Student: The target is the hemagglutinin/amebocyte aggregation factor-like protein from Spirurina.

Target sequence: MILINERIYWLATFNWILIGVFAICPLSKQIPPPICAFLFDNYECSGSFYMVKENIEEWNIDEIWNNRVTMAILRPDCYLDLYDGSNLTDSHRYLGGDISEGNVYDLSWYSFANRTTSYYCQCSP

Starting minibinder: MTNAYYNKEQGYIALISGDEIFKYPVDKNDSTEEEVRKVYEQYKEDTGEDDEEDYYWIEEVIELANQ

Predicted starting complex, target first:
């Protein structure tokens, strides 16, 4: 059955596409202080970006960025808490605590894409 | 300066200082050093702030925008 081999071949190709999300992101480099995170308004780190300084509270993100954050890349020793409401209110998603290489978060995987209105970052000294 | 962002579609960098947002066009045809200097000098004129850390923060934004 020649068609069976083609099905298996396509499944293997599909898996590589999913893994490649990190390979497409232009910010694969280690993030240095005083940067806490990069926020993006498009998937695969391809859109506009927003730089977050460490140890910053943002009570009402700029209107052009409100409800537009789809991805975040976080420095490993930082924690970022994203909020749906202004002034650090309503539903939120806490990112960080992973000491592996690169903390790349596709917020659609957390049902939090396009929902960020405020945030707070803290990094270890 | 509190924070910064790059708008790829419209080609500008926004720098946040207190309650104000200062927008500066970015010319990707210029070298990174030339662009950083232009934005930094204009930012200092606009805000009255003269902090060398702002230069390096602006440099990081521009370098990332050019990747």
């Amino acid at each position: 059955m020649i068609l069976i081999n083609e099905r298996i071949y396509w499944l293997a190709t599909f898996n590589w596409i999913l893994i490649g999300v990190f390979a497409i992101c232009p910010l694969s480099k280690q993030i240095p202080p005083p940067i806490c995170a990069f926020l993006f308004d498009n998937y695969e780190c391809s859109g506009s970006f927003y730089m977050v300084k460490e140890n910053i509270e943002e009570w009402n993100i700029d209107e052009i960025w409100n409800n537009r954050v789809t991805m975040a890349i976080l420095r490993p020793d930082c924690y970022l808490d994203l909020y749906d409401g202004s002034n650090l209110t309503d539903s939120h998603r806490y990112l960080g605590g992973d000491i592996s290489e690169g903390n790349v978060y596709d917020l659609s995987w957390y049902s939090f894409a396009n929902r960020t209105t405020s945030y707070y970052c803290q990094c270890s000294p | 300066m509190t924070n910064a962002y790059y708008n790829k579609e419209q080609g500008y960098i926004a720098l946040i200082s207190g309650d104000e947002i200062f927008k500066y066009p970015v010319d990707k045809n210029d070298s990174t050093e030339e662009e950083v200097r232009k934005v930094y000098e204009q930012y200092k004129e606009d805000t009255g702030e003269d902090d060398e850390e702002d230069y390096y923060w602006i440099e990081e934004v521009i370098e990332l925008a050019n990747q």

Tutor: All structures and outcomes here are model predictions, so experiments might show something different.

Student: Binder L64, in helix 2, rests against target F38 and F49. How does L64→E change binding?

Tutor: It sharply erodes predicted binding, so L64 stays. The mutant has no reliable bound position, probably because a charge is costly to bury against aromatic rings.

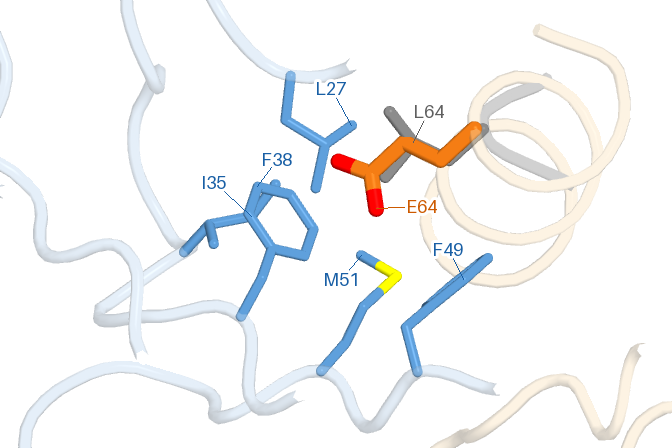
L64→E near target F38 and F49, with the old side chain gray, the new one orange and target residues blue. Dashes in these pictures mark polar contacts in a single prediction; a bond that most other predictions lack is treated as absent in the text.

Student: Binder Y5 contacts target Y50, I64 and W65 and hydrogen-bonds to D62. Binder N7 grazes target S48 and I64, while W57 covers target P34, I35, M51 and K53. How would Y5→F, N7→M and W57→I change engagement?

Tutor: They greatly weaken modelled engagement, leaving no clear docking arrangement. Losing the tyrosine hydroxyl may matter, but the mutations' effects cannot be separated.

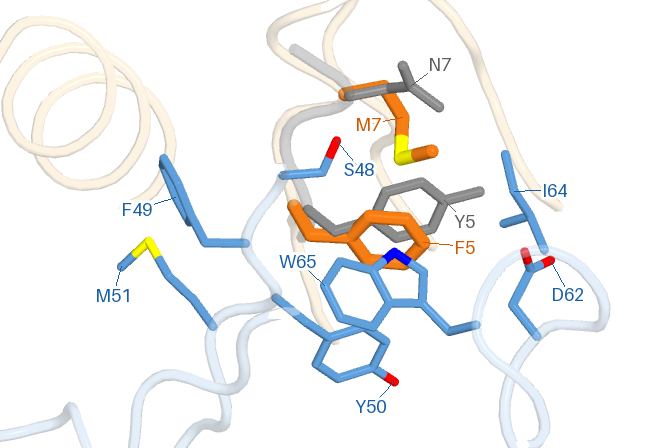
Y5→F and N7→M near target S48, Y50, D62, I64 and W65.

Student: Binder N3 touches target Y50 and hydrogen-bonds to Y119 and the M51 backbone; binder V61 meets target F49 and M51. With N3→E, N7→L and V61→A, would binding suffer?

Tutor: Yes, predicted binding suffers badly, and no convincing complex forms. Disrupting N3's hydrogen bonds is one possible cause among several.

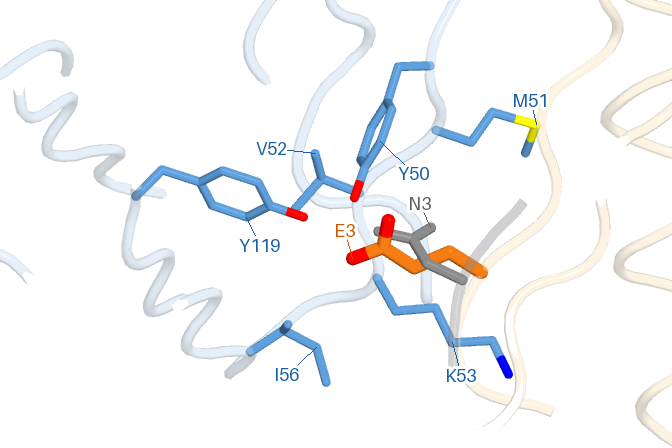
N3→E near target Y50, M51 and Y119.

Student: Binder A4, in strand 1, pairs its backbone with target M51. Does A4→L tend to improve or spoil binding?

Tutor: It tends to spoil it severely in the prediction, and the binder's placement becomes uncertain. The contacts don't explain why, though leucine might crowd the binder's own fold.

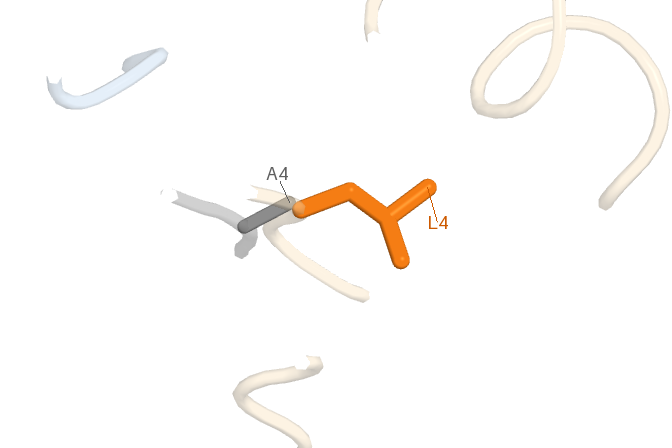
A4→L, with no target residue close enough to draw.

Student: Binder A65 touches target F49, along helix 2 from W57 and V61. Do W57→E, V61→L and A65→W improve complementarity?

Tutor: No, computed binding is far worse, with no dependable pose. Either charge beside a greasy patch or extra bulk near target F49 could be responsible.

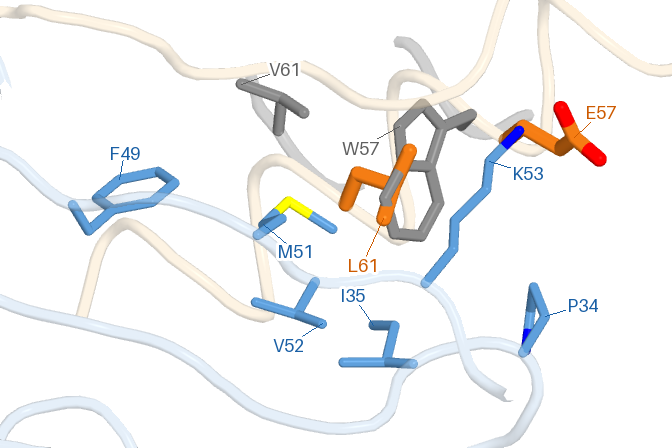
W57→E and V61→L near target P34, I35, F49, M51 and K53.

Student: What does Y5→T do, removing the strand 1 ring that lies against target Y50, D62, I64 and W65?

Tutor: It heavily erodes expected binding, and the mutant finds no settled position. Threonine keeps a hydroxyl but is probably too short to fill that site or reach target D62.

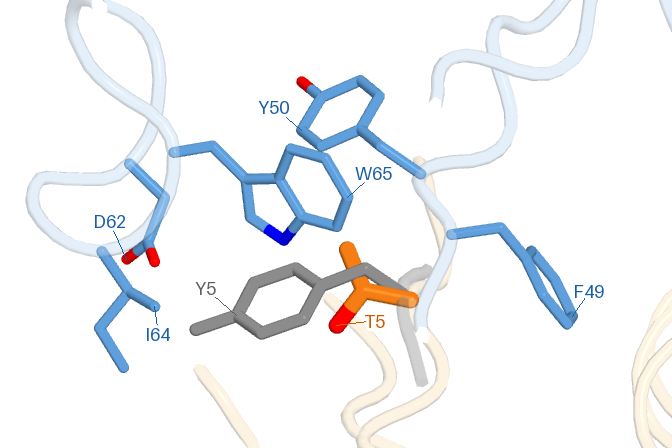
Y5→T near target Y50, D62, I64 and W65.

Student: Binder Q10 sits in a loop without lasting target contact. How would Q10→E change engagement?

Tutor: It greatly strengthens predicted engagement, and this mutant becomes the working design. E10 makes no steady contact either. Elsewhere, binder N3 gains a hydrogen bond to the target's K53 backbone, and binder E60 a salt bridge to target K29. The effect seems indirect, and the local contacts don't explain it.

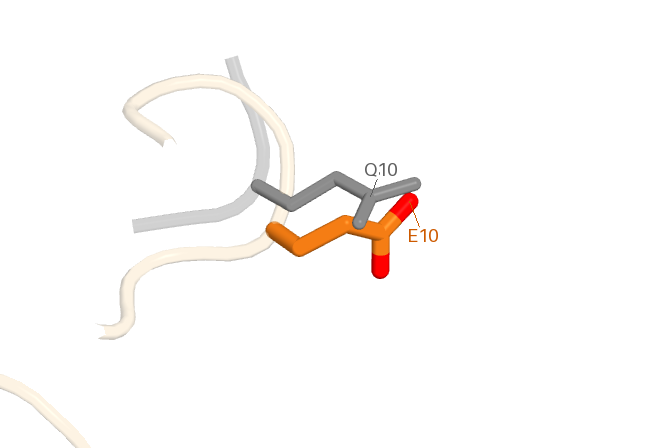
Q10→E, with no target residue close enough to draw.

Student: Binder Y12, in strand 2, just brushes target I64, while N3 and Y5 both touch target Y50. With N3→R, Y5→L and Y12→I, would binding suffer?

Tutor: Yes, modelled binding falls far below the working design's, with no credible pose. Lost strand 1 hydrogen bonds are a plausible cause, though no mutation is isolated here.

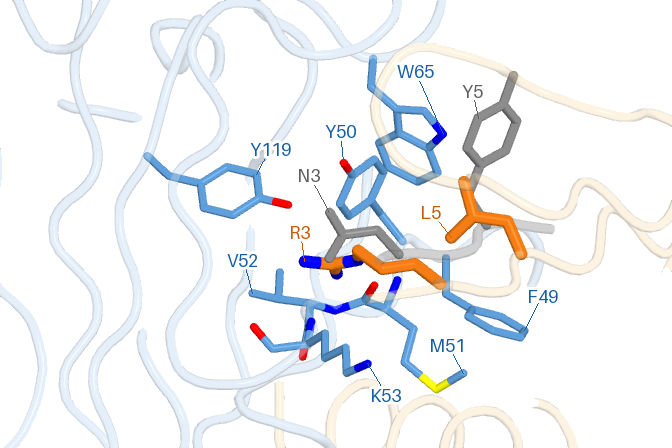
Y5→L and N3→R near target Y50, K53, W65 and Y119.

Student: Binder N3 now hydrogen-bonds to target Y119 and the K53 backbone. Does N3→M alone improve or spoil binding?

Tutor: It spoils predicted binding badly, leaving the docking unresolved. Methionine could still lie against target Y50, but that probably cannot replace the amide's hydrogen bonds.

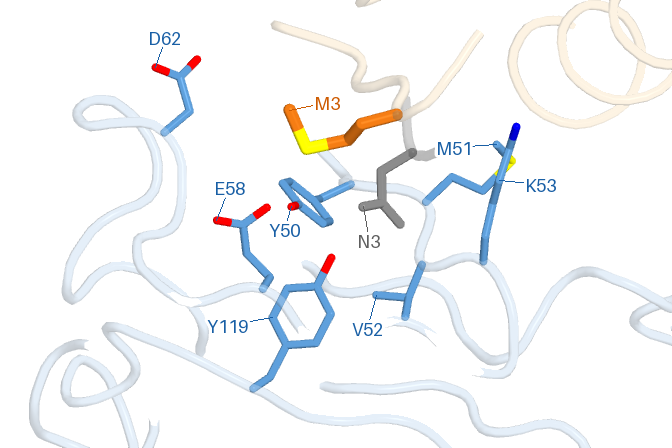
N3→M near target Y50, K53 and Y119.

Student: Does L64→A, shortening the binder side chain against target F38 and F49, improve complementarity?

Tutor: Yes, predicted binding improves, and A64 joins E10 in the working design. Alanine still touches both rings, although binder E60 loses its salt bridge to target K29. Perhaps alanine sits more comfortably than branched leucine while keeping the patch nonpolar.

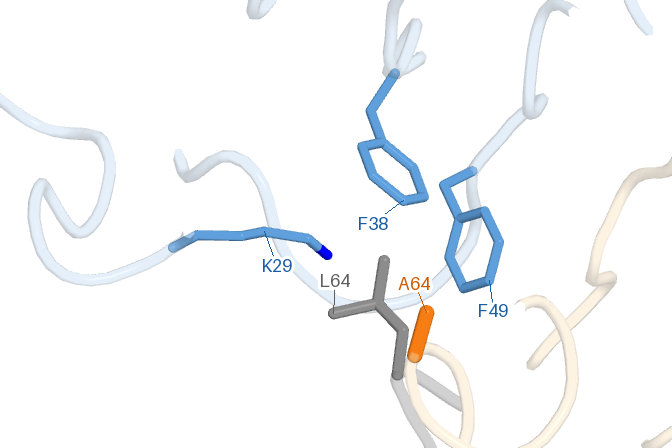
L64→A near target K29, F38 and F49.

Student: In this working design, N3 hydrogen-bonds to target Y50, Y119 and the K53 backbone. How does N3→E alone change binding?

Tutor: It erodes computed binding drastically, and no trustworthy pose remains. Glutamate is longer, charged and lacks a side-chain hydrogen-bond donor, so it probably fits that network poorly.

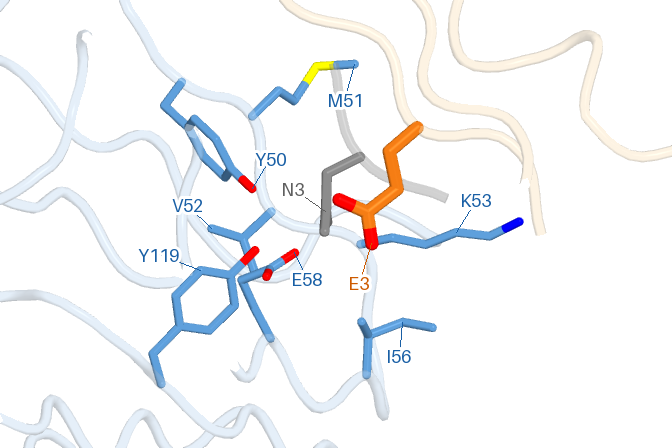
N3→E near target Y50, K53, E58 and Y119.

Student: Binder loop residue E9 skims target S48. How would E9→N change engagement?

Tutor: It leaves predicted engagement about unchanged, so E9 stays. Asparagine skims the same serine, suggesting that this edge contact contributes little.

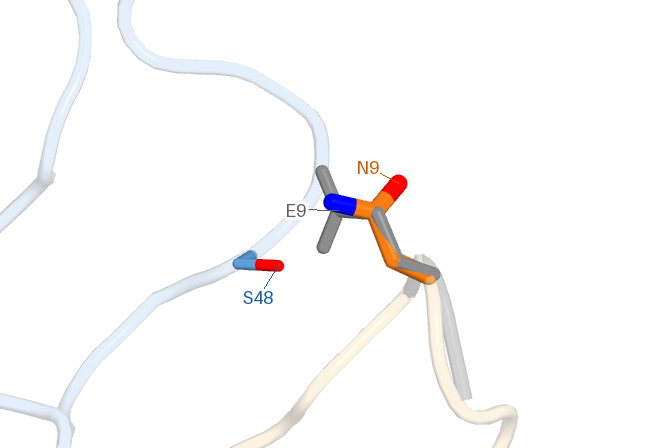
E9→N near target S48.

Student: Binder I21, in strand 3, touches target D62. W57 covers target P34, I35, M51 and K53, and A64 meets target F38 and F49. With I21→N, W57→L and A64→F, would binding suffer?

Tutor: No, modelled binding actually improves, and all three enter the working design. N21 hydrogen-bonds to target D62, L57 keeps the tryptophan's partners, and F64 adds target F40. Binder E53 now touches target P34 and forms a salt bridge with target K53; binder Y56 meets target P32, while binder E60 leaves target M51. A polar partner for aspartate and broader aromatic packing may both help, but no single mutation can take the credit.

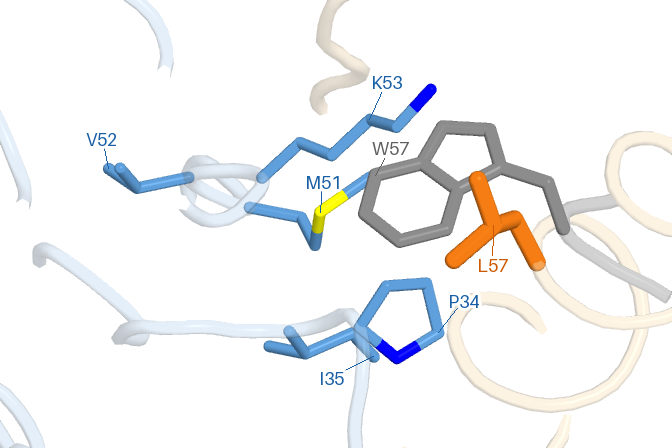
W57→L near target P34, I35, M51 and K53.

Student: The binder's terminal Q67 hardly reaches target K29. Does Q67→Y tend to improve or spoil binding?

Tutor: It seems to do neither in the prediction, so Q67 stays. Tyrosine only grazes target S28, and binder A4 gains contact with target M51. The terminus is probably too peripheral to matter much.

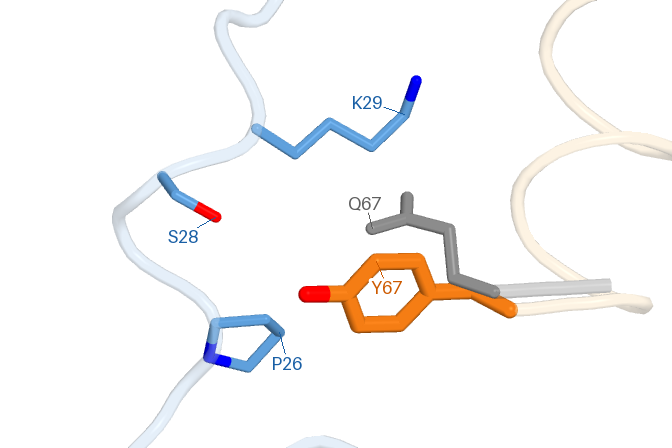
Q67→Y near target P26, S28 and K29.

Student: Binder E60, in helix 2, lies against target P32 and I35. Does E60→Y improve complementarity?

Tutor: No, expected binding is essentially unchanged, and E60 stays. Tyrosine keeps those contacts, adds target K29 and F38, and hydrogen-bonds to the target's Q30 backbone. Why these additions bring no gain is unclear.

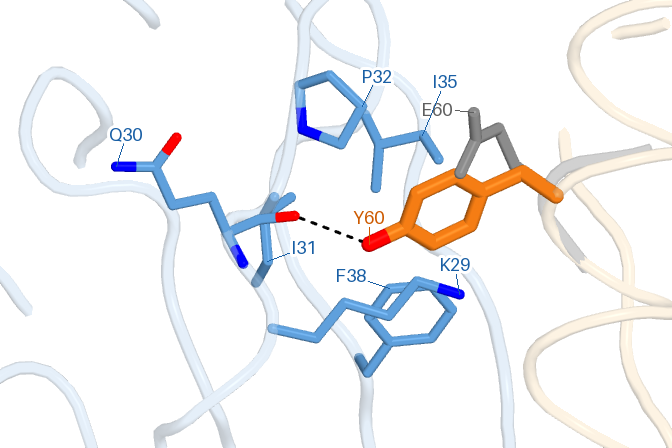
E60→Y near target K29, Q30, P32, I35 and F38.

Student: Binder Y5 still contacts target Y50, I64 and W65 and hydrogen-bonds to D62. What does Y5→L do alone?

Tutor: It steeply erodes predicted binding. Leucine touches target Y50 and D62 but loses I64, W65 and the hydrogen bond, while binder A4 gains contact with target M51. The site apparently needs tyrosine's reach, its hydroxyl, or both.

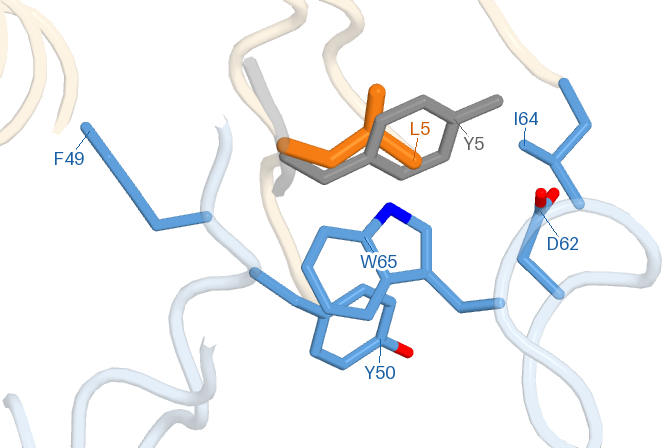
Y5→L near target Y50, D62, I64 and W65.

Student: Binder V61 sits against target F49 and M51. How would V61→A alone change engagement?

Tutor: Computed engagement stays about the same, so V61 remains. Alanine retains both partners, suggesting that a small nonpolar group suffices.

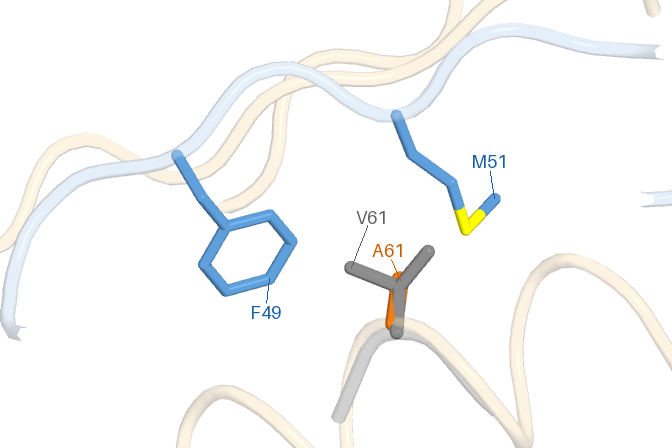
V61→A near target F49 and M51.

Student: Binder Y6, in strand 1, leans on target F49 and pairs with its backbone. With Y6→V, would binding suffer?

Tutor: No, it is predicted to hold roughly steady, and Y6 stays. Valine preserves both interactions, so the strand pairing probably matters more than the ring.

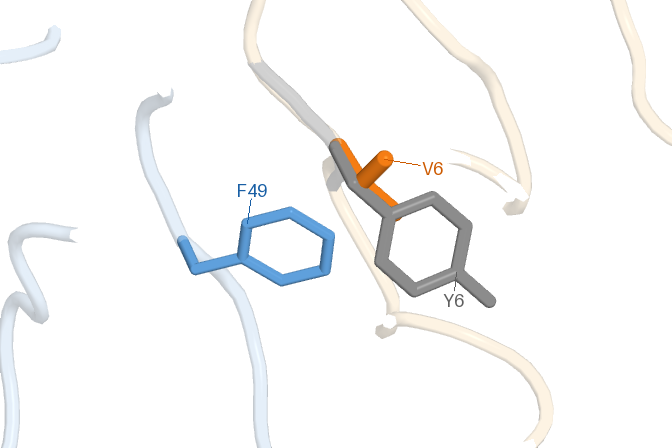
Y6→V near target F49.

Student: Which design comes out best overall?

Tutor: The working design carrying Q10→E, I21→N, W57→L and L64→F, the last by way of alanine. Its predicted binding is far better than the start's.

Its sequence: MTNAYYNKEEGYIALISGDENFKYPVDKNDSTEEEVRKVYEQYKEDTGEDDEEDYYLIEEVIEFANQ

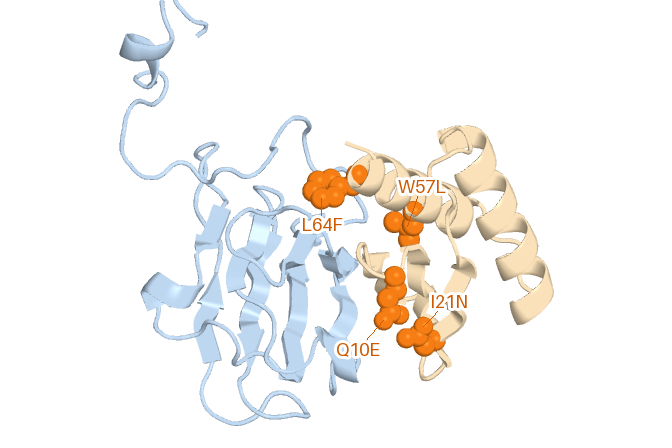
The final complex, with the target pale blue, the binder pale orange and side chains that differ from the start as orange spheres.

Student: What does this target want from a binder?

Tutor: The predictions favor a strand whose positions 4 and 6 pair with the backbone of target M51 and F49. They favor asparagine at 3 beside target Y50, small alanine at 4, and tyrosine at 5 to span target Y50, I64 and W65 and hydrogen-bond to D62. Position 6 accepts tyrosine or valine.

On helix 2, they favor nonpolar side chains: leucine or tryptophan at 57 against target P34, I35 and M51, valine or alanine at 61, and alanine or phenylalanine at 64 against target F38 and F49. Binder L57, F64 and N21 are supported only as a set. Glutamate at 10 is favored despite making no steady contact.

They argue against glutamate at 64, glutamate or methionine at 3, leucine at 4, and threonine or leucine at 5. Extra contacts alone, as with tyrosine at 60, need not improve predicted binding.